The starting design is a 63-residue minibinder that lays a sheet of four strands against a bacterial nucleotidyl transferase of the AbiEii/AbiGii toxin family. All structures and changes in binding here are computed predictions, and none has been confirmed by measurement.

Target: MLKEISIKVNKILNSKKVDYFIIGRIAVACWGNPVTTLNMDIVISIKKGLEELLDEFAKVGFKFEKERTYKKLMDGKPAKLWYKEDFSIDLRIVRFTIDFESLSSAKKIKIWNNEWKIAAPEELIIYKLGSAKSRDWEDIKSILRNKTIKLDWDRMEYLAKTLQDEFEKNFLKKYEKLRNMRGNY

Starting design: MPEYDPENAELMIEREDDDGNTVQILAFDGKNEDGKPVTVFIYITYDPDGTELEREYYEELKQ

Modelled complex:
Amino acid sequence: MLKEISIKVNKILNSKKVDYFIIGRIAVACWGNPVTTLNMDIVISIKKGLEELLDEFAKVGFKFEKERTYKKLMDGKPAKLWYKEDFSIDLRIVRFTIDFESLSSAKKIKIWNNEWKIAAPEELIIYKLGSAKSRDWEDIKSILRNKTIKLDWDRMEYLAKTLQDEFEKNFLKKYEKLRNMRGNY
Amino acid sequence: MPEYDPENAELMIEREDDDGNTVQILAFDGKNEDGKPVTVFIYITYDPDGTELEREYYEELKQ
């Protein structure tokens, strides 16, 4: 199911030439410990054609209320699209400085033999600080342990400082905790 | 240790690392030591010549 649905989503994004990147648990599988998920988190950049994009998702069987979803996205809010009862997409439109950075830094990775744009590991970690639940810290640690990647800590510091004014008030305290982990890896 | 059957493994993720090596993550169905169904992941790194450098196993309980 996830493999089949991901192929449909990939075709829609490519056929509409949507600029995008993936965050969340799928991105964690690319950079940290492998995991499965029933949710895909997509950040899109789109100037025109959002209604047509939503129509394509509806055609392949995603369920959502179109006018409410369109309004949420245009208001800078995330919107959830359901496929059957258990698979979902969380969509949002680029809004924060880190989102624009991620469009440029995203890595092309093959997942189920299709190419995807995946948030770079630095941005993924910083996105995870924004929500910072205990699973998010486990995901961050799995990325820090990954010997196949070299993290740009100066870039992560830049991103964290840039986001302090755009996000939650305790964000820099969470970044300090991350920085203190650096020497452990 | 979960039982490995390479004929059932599917290539889930493929990328390059920072040194130009290929990283592959394969996935297949298995059972843990208690006999419960799991997804088994194989994280494999190959050098540019195709020589296996490292391999590690992970598992996740199926829902």

In the first strand, binder M12 and E14 form backbone hydrogen bonds with target W112 and K110. Binder E10 makes a salt bridge with target K3, I13 rests on target A29, C30 and I111, and R15 reaches target C30, W31, I109 and T148. Farther across the sheet, binder I25, F41, Y43, Y58 and E60 cover the target loop from N33 to T36.

Mutations always refer to the binder. Each mutant is built on and compared with the current lead, initially this design.

## Mutant 1

What would you expect E10W+R15V to do to the strength of binding, if anything?

It probably weakens it greatly, and no reliable complex is predicted. Tryptophan cannot keep the salt bridge to target K3, and valine cannot make R15's hydrogen bonds to target T148 and the C30 backbone. Either loss could contribute.

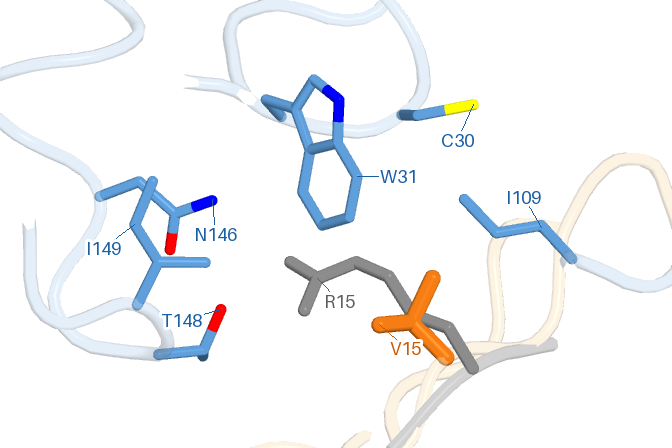
R15V beside target C30, W31, I109 and T148, with the old side chain gray, the new one orange and target residues blue. Only one of the repeated predictions is pictured each time, with dashes for its possible hydrogen bonds; the text follows the consensus of the predictions, so the two can differ.

## Mutant 2

Is E10R+R15N+V23S+E60D bad news for binding?

Yes, predicted binding suffers badly, and the binder finds no convincing position. Arginine puts a positive charge near target K3, while serine offers less surface to target T148. N15 and D60 stay polar but may be too short for the original hydrogen bonds.

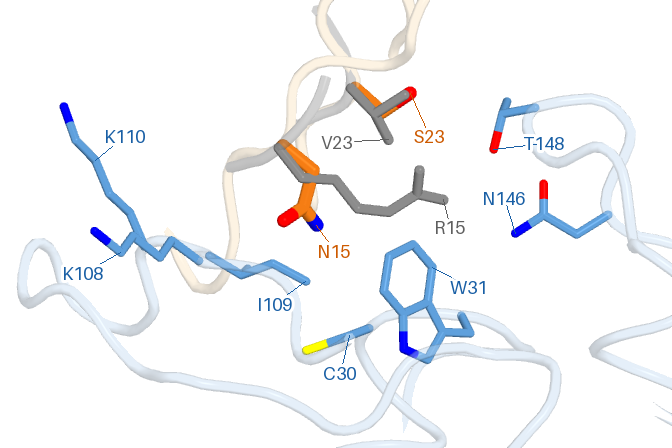
R15N and V23S, overlaid on the earlier pose, near target C30, W31, I109 and T148.

## Mutant 3

Is D18E+F41D predicted to bind the target more strongly?

No, it appears to bind far more weakly, with no dependable pose. Loop residue D18 only grazes target T148 and K150, whereas F41, in the third strand, covers target P34, V35 and T36. Trading that ring for a charge plausibly costs more, though the mutations are not separated.

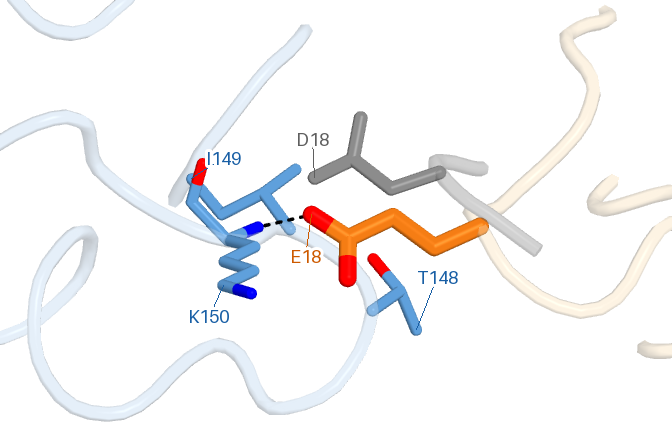
D18E beside target T148, I149 and K150.

## Mutant 4

Is E14I+D18E favourable or unfavourable for binding?

It is predicted to be strongly unfavourable, leaving the placement uncertain. E14 bonds to target K110 through its backbone, which isoleucine could also do, and D18 hardly meets the target. The contacts do not explain this result. D18E also appears in the previous mutant, so it cannot be assumed harmless.

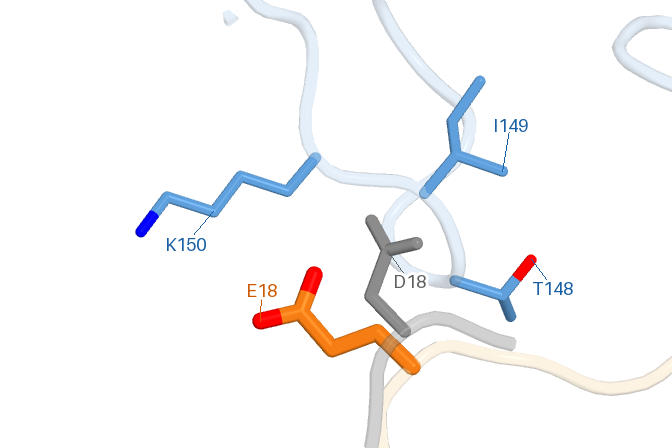
D18E with target T148, I149 and K150 nearby.

## Mutant 5

Does M12Y+Y58F impair binding to the target?

No, it improves predicted binding, and this mutant becomes the current lead. Y12 keeps methionine's packing and backbone pairing with target W112, adds packing on target A29 and I111, and hydrogen bonds to the target V35 backbone. A ring with a polar tip seems to suit this partly nonpolar site. F58 lies against target N33 and P34 just as tyrosine does, so the visible gains are at position 12, although the mutations are only tested together.

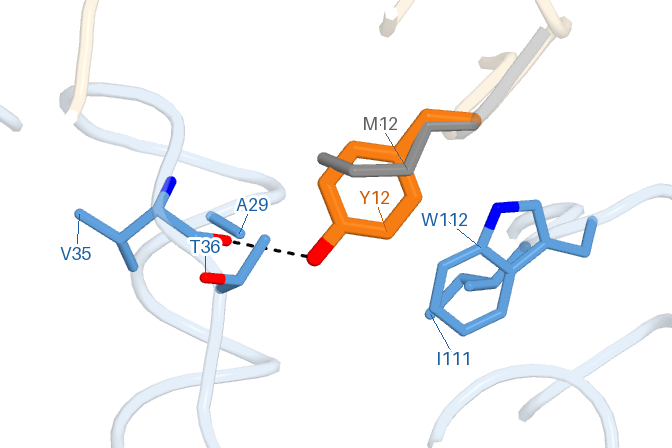
M12Y among target A29, V35, I111 and W112.

## Mutant 6

What does L11F+D18S+V23M+F58S do to binding?

It severely impairs predicted binding, and no trustworthy complex emerges. Serine removes the ring lying on target N33 and P34. In the current lead, D18 packs against target K150 and bonds to its backbone, which S18 may not manage. Methionine may crowd target T148, while L11 only brushes target W112.

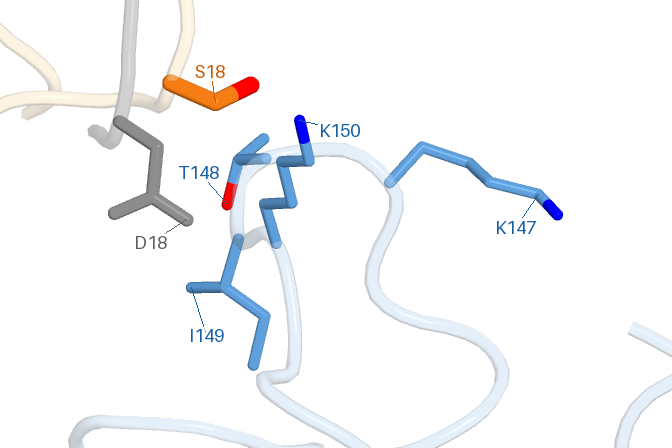
D18S beside target T148, I149 and K150.

## Mutant 7

How would you expect Y12M+R15F to affect binding strength?

It probably weakens it sharply, with no settled pose. Restoring methionine presumably gives up tyrosine's extra contacts, but the starting design docks with M12, so suspicion falls on R15F. Phenylalanine could pack on target W31 and I109, yet its side chain cannot hydrogen bond to target C30 or T148.

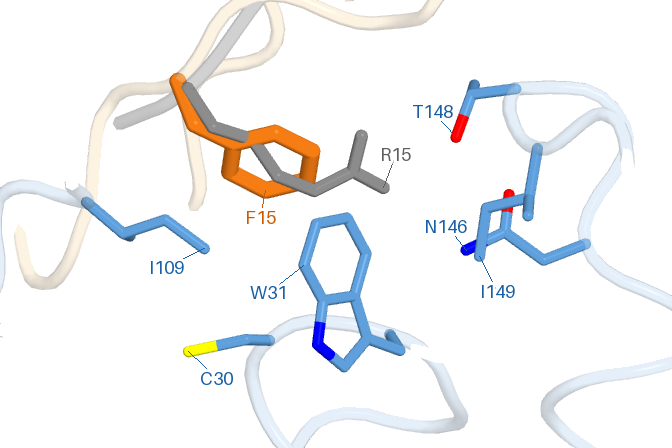
R15F, overlaid on the earlier pose, near target C30, W31, I109 and T148.

## Mutant 8

Does E10A+Y12K+V23M+E60R spell trouble for binding?

Yes, predicted binding falls steeply, and the complex cannot be modelled with confidence. Alanine removes the charge paired with target K3, and lysine brings a charge to the nonpolar patch at target A29, I111 and W112. M23 and R60 add bulk beside target T148 and T36, respectively. No single cause can be picked out.

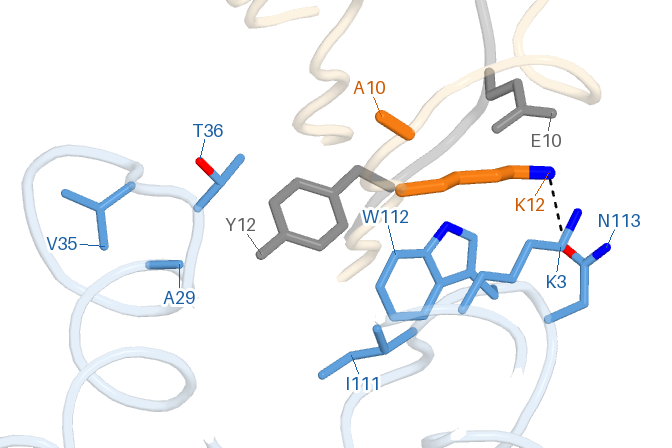
Y12K and E10A near target K3, A29, I111 and W112.

## Mutant 9

Is A27L+E60Q expected to bind more strongly?

Yes, it appears to, and it becomes the current lead. In the second strand, A27 has no steady target contact, whereas leucine just reaches target T36 and W112. Binder Y12 also gains packing on target T36. Q60 keeps glutamate's packing on target V35 and its hydrogen bonds to T36, suggesting that the charge is unnecessary. Tighter filling may explain the gain, but neither mutation is isolated.

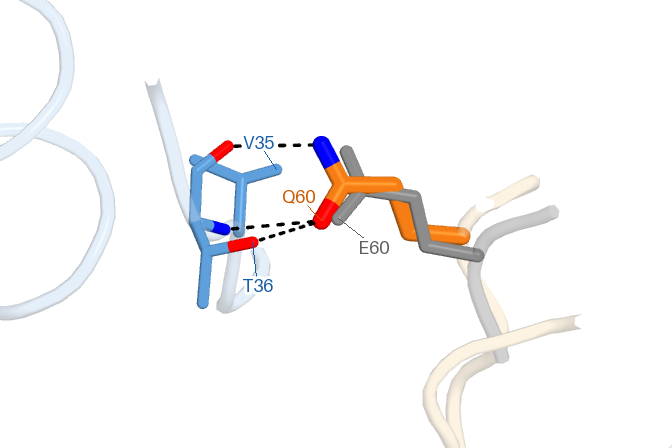
E60Q beside target V35 and T36.

## Mutant 10

Would you call R15Y+D19I+I25E+F58I favourable or unfavourable?

The prediction is highly unfavourable, with no credible docking. Tyrosine is unlikely to reproduce R15's hydrogen bonds, and isoleucine cannot keep the salt bridge that loop residue D19 now makes with target K150. Target P34 also faces a charge at binder position 25 and loses the ring at 58.

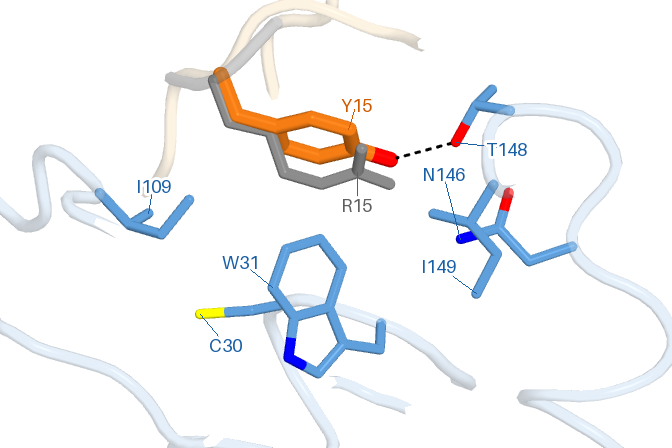
R15Y among target C30, W31, I109 and T148.

## Mutant 11

Does I13T+D17R+I25V+F58M impair binding?

Yes, predicted binding is badly impaired, and the pose is unresolved. Threonine is smaller and more polar than I13, probably a poor match for target A29, C30 and I111. V25 and M58 alter the cover over target P34, and R17 reverses a charge beside target T148. The costs may add up.

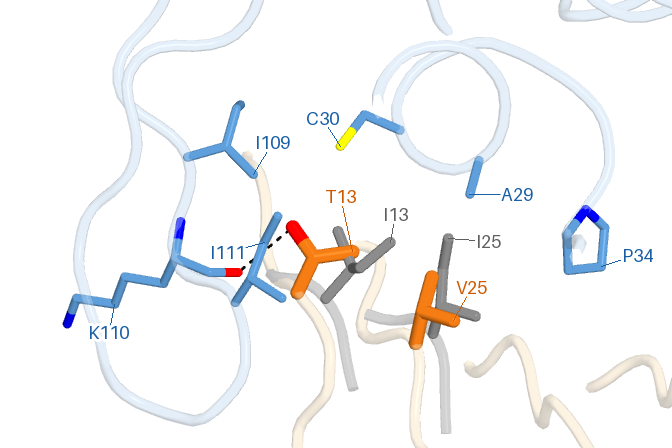
I13T and I25V near target A29, C30, P34 and I111.

## Mutant 12

What effect does Y12L+D17I have on binding?

It impairs predicted binding, though the binder still docks. L12 retains the packing and backbone pairing with target W112, but loses tyrosine's packing on target T36 and I111 and its bond to the V35 backbone. This supports the value of tyrosine's reach and hydroxyl. However, while I17 still rests on target T148, binder D18 and D19 lose their hold on target K150, which may also matter.

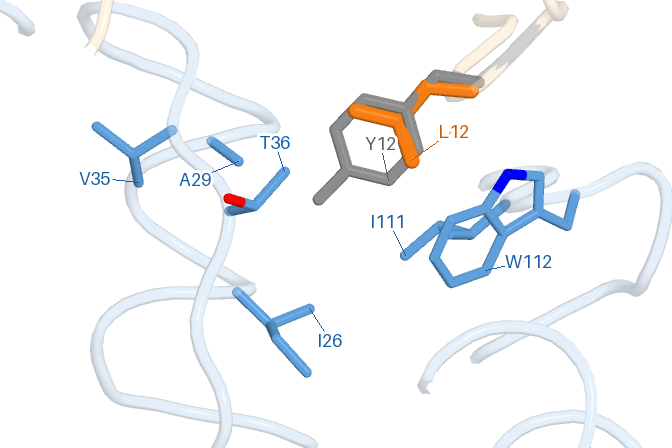
Y12L among target V35, T36, I111 and W112.

## Mutant 13

What do you expect from E10Q+D18P+Y43Q+E59S?

It probably strengthens binding, and it becomes the current lead. P18 exchanges a hydrogen bond to the target K150 backbone for packing on both I149 and K150, and proline may stiffen the binder's loop. Binder L27 now packs on target W112, as Q10 also does.

There are losses too. The salt bridges to target K3 and K150 disappear, and Q43 gives up tyrosine's packing on target P34 and hydrogen bonds to N146 and T148. Position 59 makes no steady contact either way. These lost interactions seem dispensable in this combination, though no one mutation can take the credit.

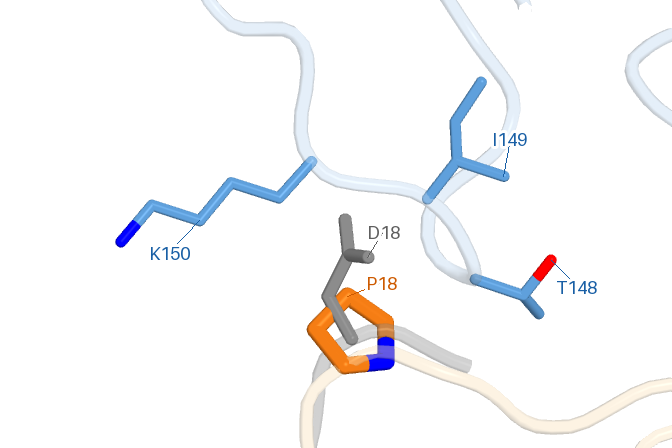
D18P beside target T148, I149 and K150.

## Mutant 14

Is P18L+Q63V bad news for binding?

No, predicted binding is about the same, so the current lead stays. L18 only skims target K150, and binder Q10 and L27 lose their packing on target W112. Meanwhile, the binder's last residue goes from grazing target L38 to packing on T36, T37 and L38, and Y12 regains target A29. Gains and losses may cancel.

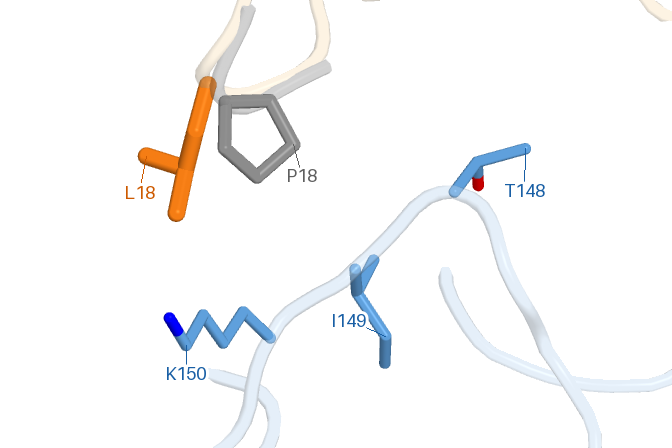
P18L beside target T148, I149 and K150.

## Mutant 15

Is Q10V+I25V+F58L+Q60K predicted to bind more strongly?

No, it appears to bind much more weakly. K60 loses glutamine's hydrogen bonds to target T36, perhaps because lysine's side chain cannot accept them. L58 keeps target P34 but loses N33, V25 still covers P34, and V10 scarcely reaches target W112. Binder Y12, I13 and P18 also shed contacts, suggesting a general loosening.

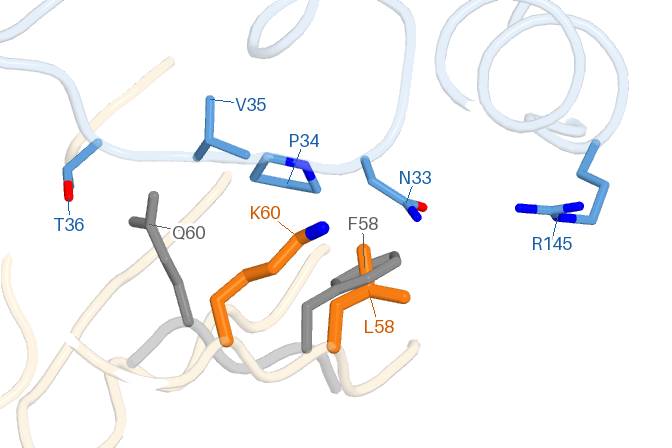
F58L and Q60K along target N33, P34, V35 and T36.

## Mutant 16

Is Q10M+V23D+F41L+Q60M favourable or unfavourable for binding?

It looks very unfavourable, as no firm pose is predicted. M60 lacks the amide that bonds to target T36, and L41 offers less surface to target P34, V35 and T36. D23 puts a charge against target T148, while M10 changes the contact with target W112. Any could contribute.

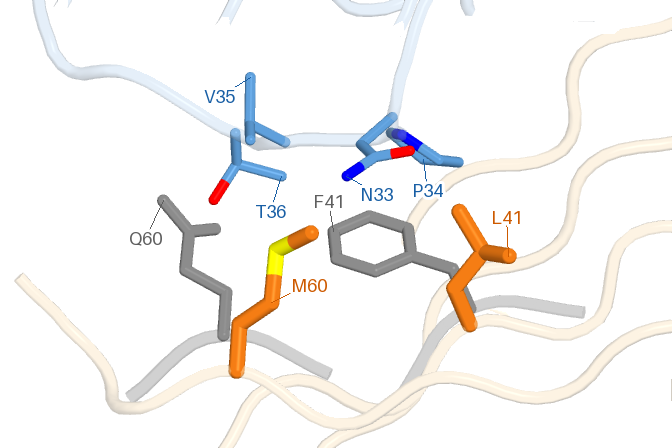
Q60M and F41L, overlaid on the earlier pose, along target N33 to T36.

## Mutant 17

Does L11M+R15Y impair binding to the target?

Yes, predicted binding is heavily impaired, and the binder has no clear placement. L11 makes only a glancing contact with target W112, so R15Y is the likelier cause. In the current lead, arginine bonds to the backbones of target C30 and T148 and to the T148 side chain, which a rigid tyrosine probably cannot match.

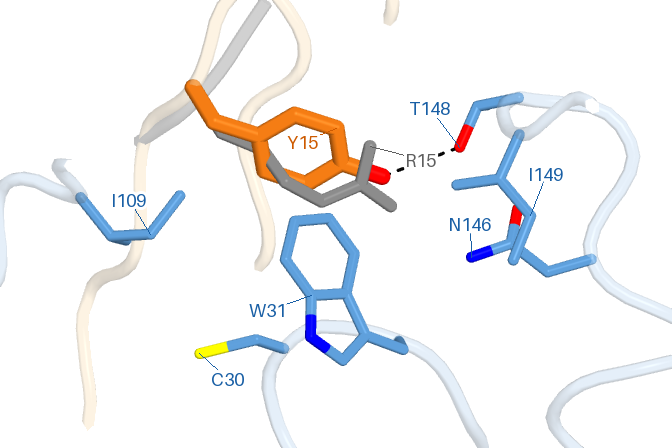
R15Y near target C30, W31, I109 and T148.

## Mutant 18

What does R15V+V23Q do to binding?

It greatly impairs predicted binding, although the binder stays docked. V15 still packs on target W31 and I109 but loses the hydrogen bonds to C30 and T148, suggesting that packing alone is insufficient here. Q23 also trades valine's packing on target T148 for faint contact with N146 and T148, and binder P18 loses target I149.

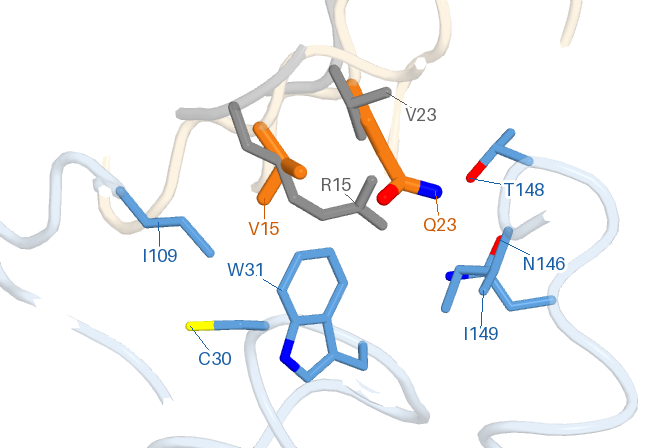
R15V and V23Q near target C30, W31, I109 and T148.

## What the target wants

The best design overall is mutant 13, which carries E10Q+M12Y+D18P+A27L+Y43Q+Y58F+E59S+E60Q. It is predicted to bind far better than the start, with a confidently modelled interface.

Final design: MPEYDPENAQLYIEREDPDGNTVQILLFDGKNEDGKPVTVFIQITYDPDGTELEREYFSQLKQ

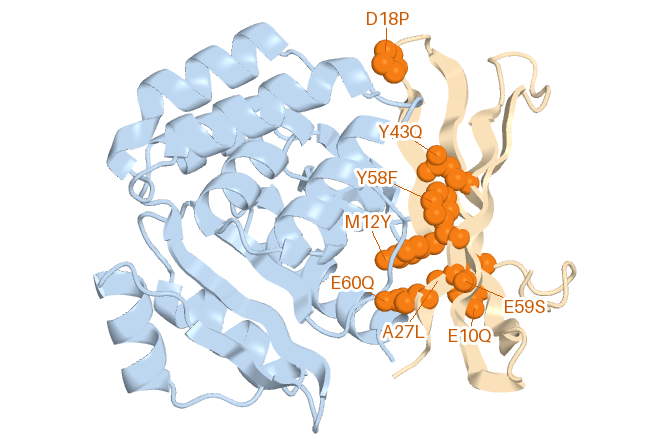
The final complex, with the target pale blue, the binder pale orange and side chains that differ from the start as orange spheres.

The predictions favour a first strand that pairs its backbone with target K110 and W112 and presents Y12, I13 and R15. Position 12 suits a ring that packs on target I111 and W112 while bonding to the V35 backbone, and position 13 suits a nonpolar side chain. Position 15 appears to need arginine's length and hydrogen bond donors: every mutant replacing it fares far worse, though always alongside other mutations.

Over target N33 to T36, the predictions favour nonpolar I25, aromatic rings at binder 41 and 58, and glutamine or glutamate at 60 to bond with T36. Compact V23 suits target T148, with L27 against target W112 and P18 against target I149 and K150 as supporting contacts.

The salt bridges to target K3 and K150 appear optional. The changes to avoid, judging from these combined mutations, are replacing R15 or V23, shrinking the rings at 12, 41 and 58, putting charges on the nonpolar contacts, and losing the hydrogen bonds at 60.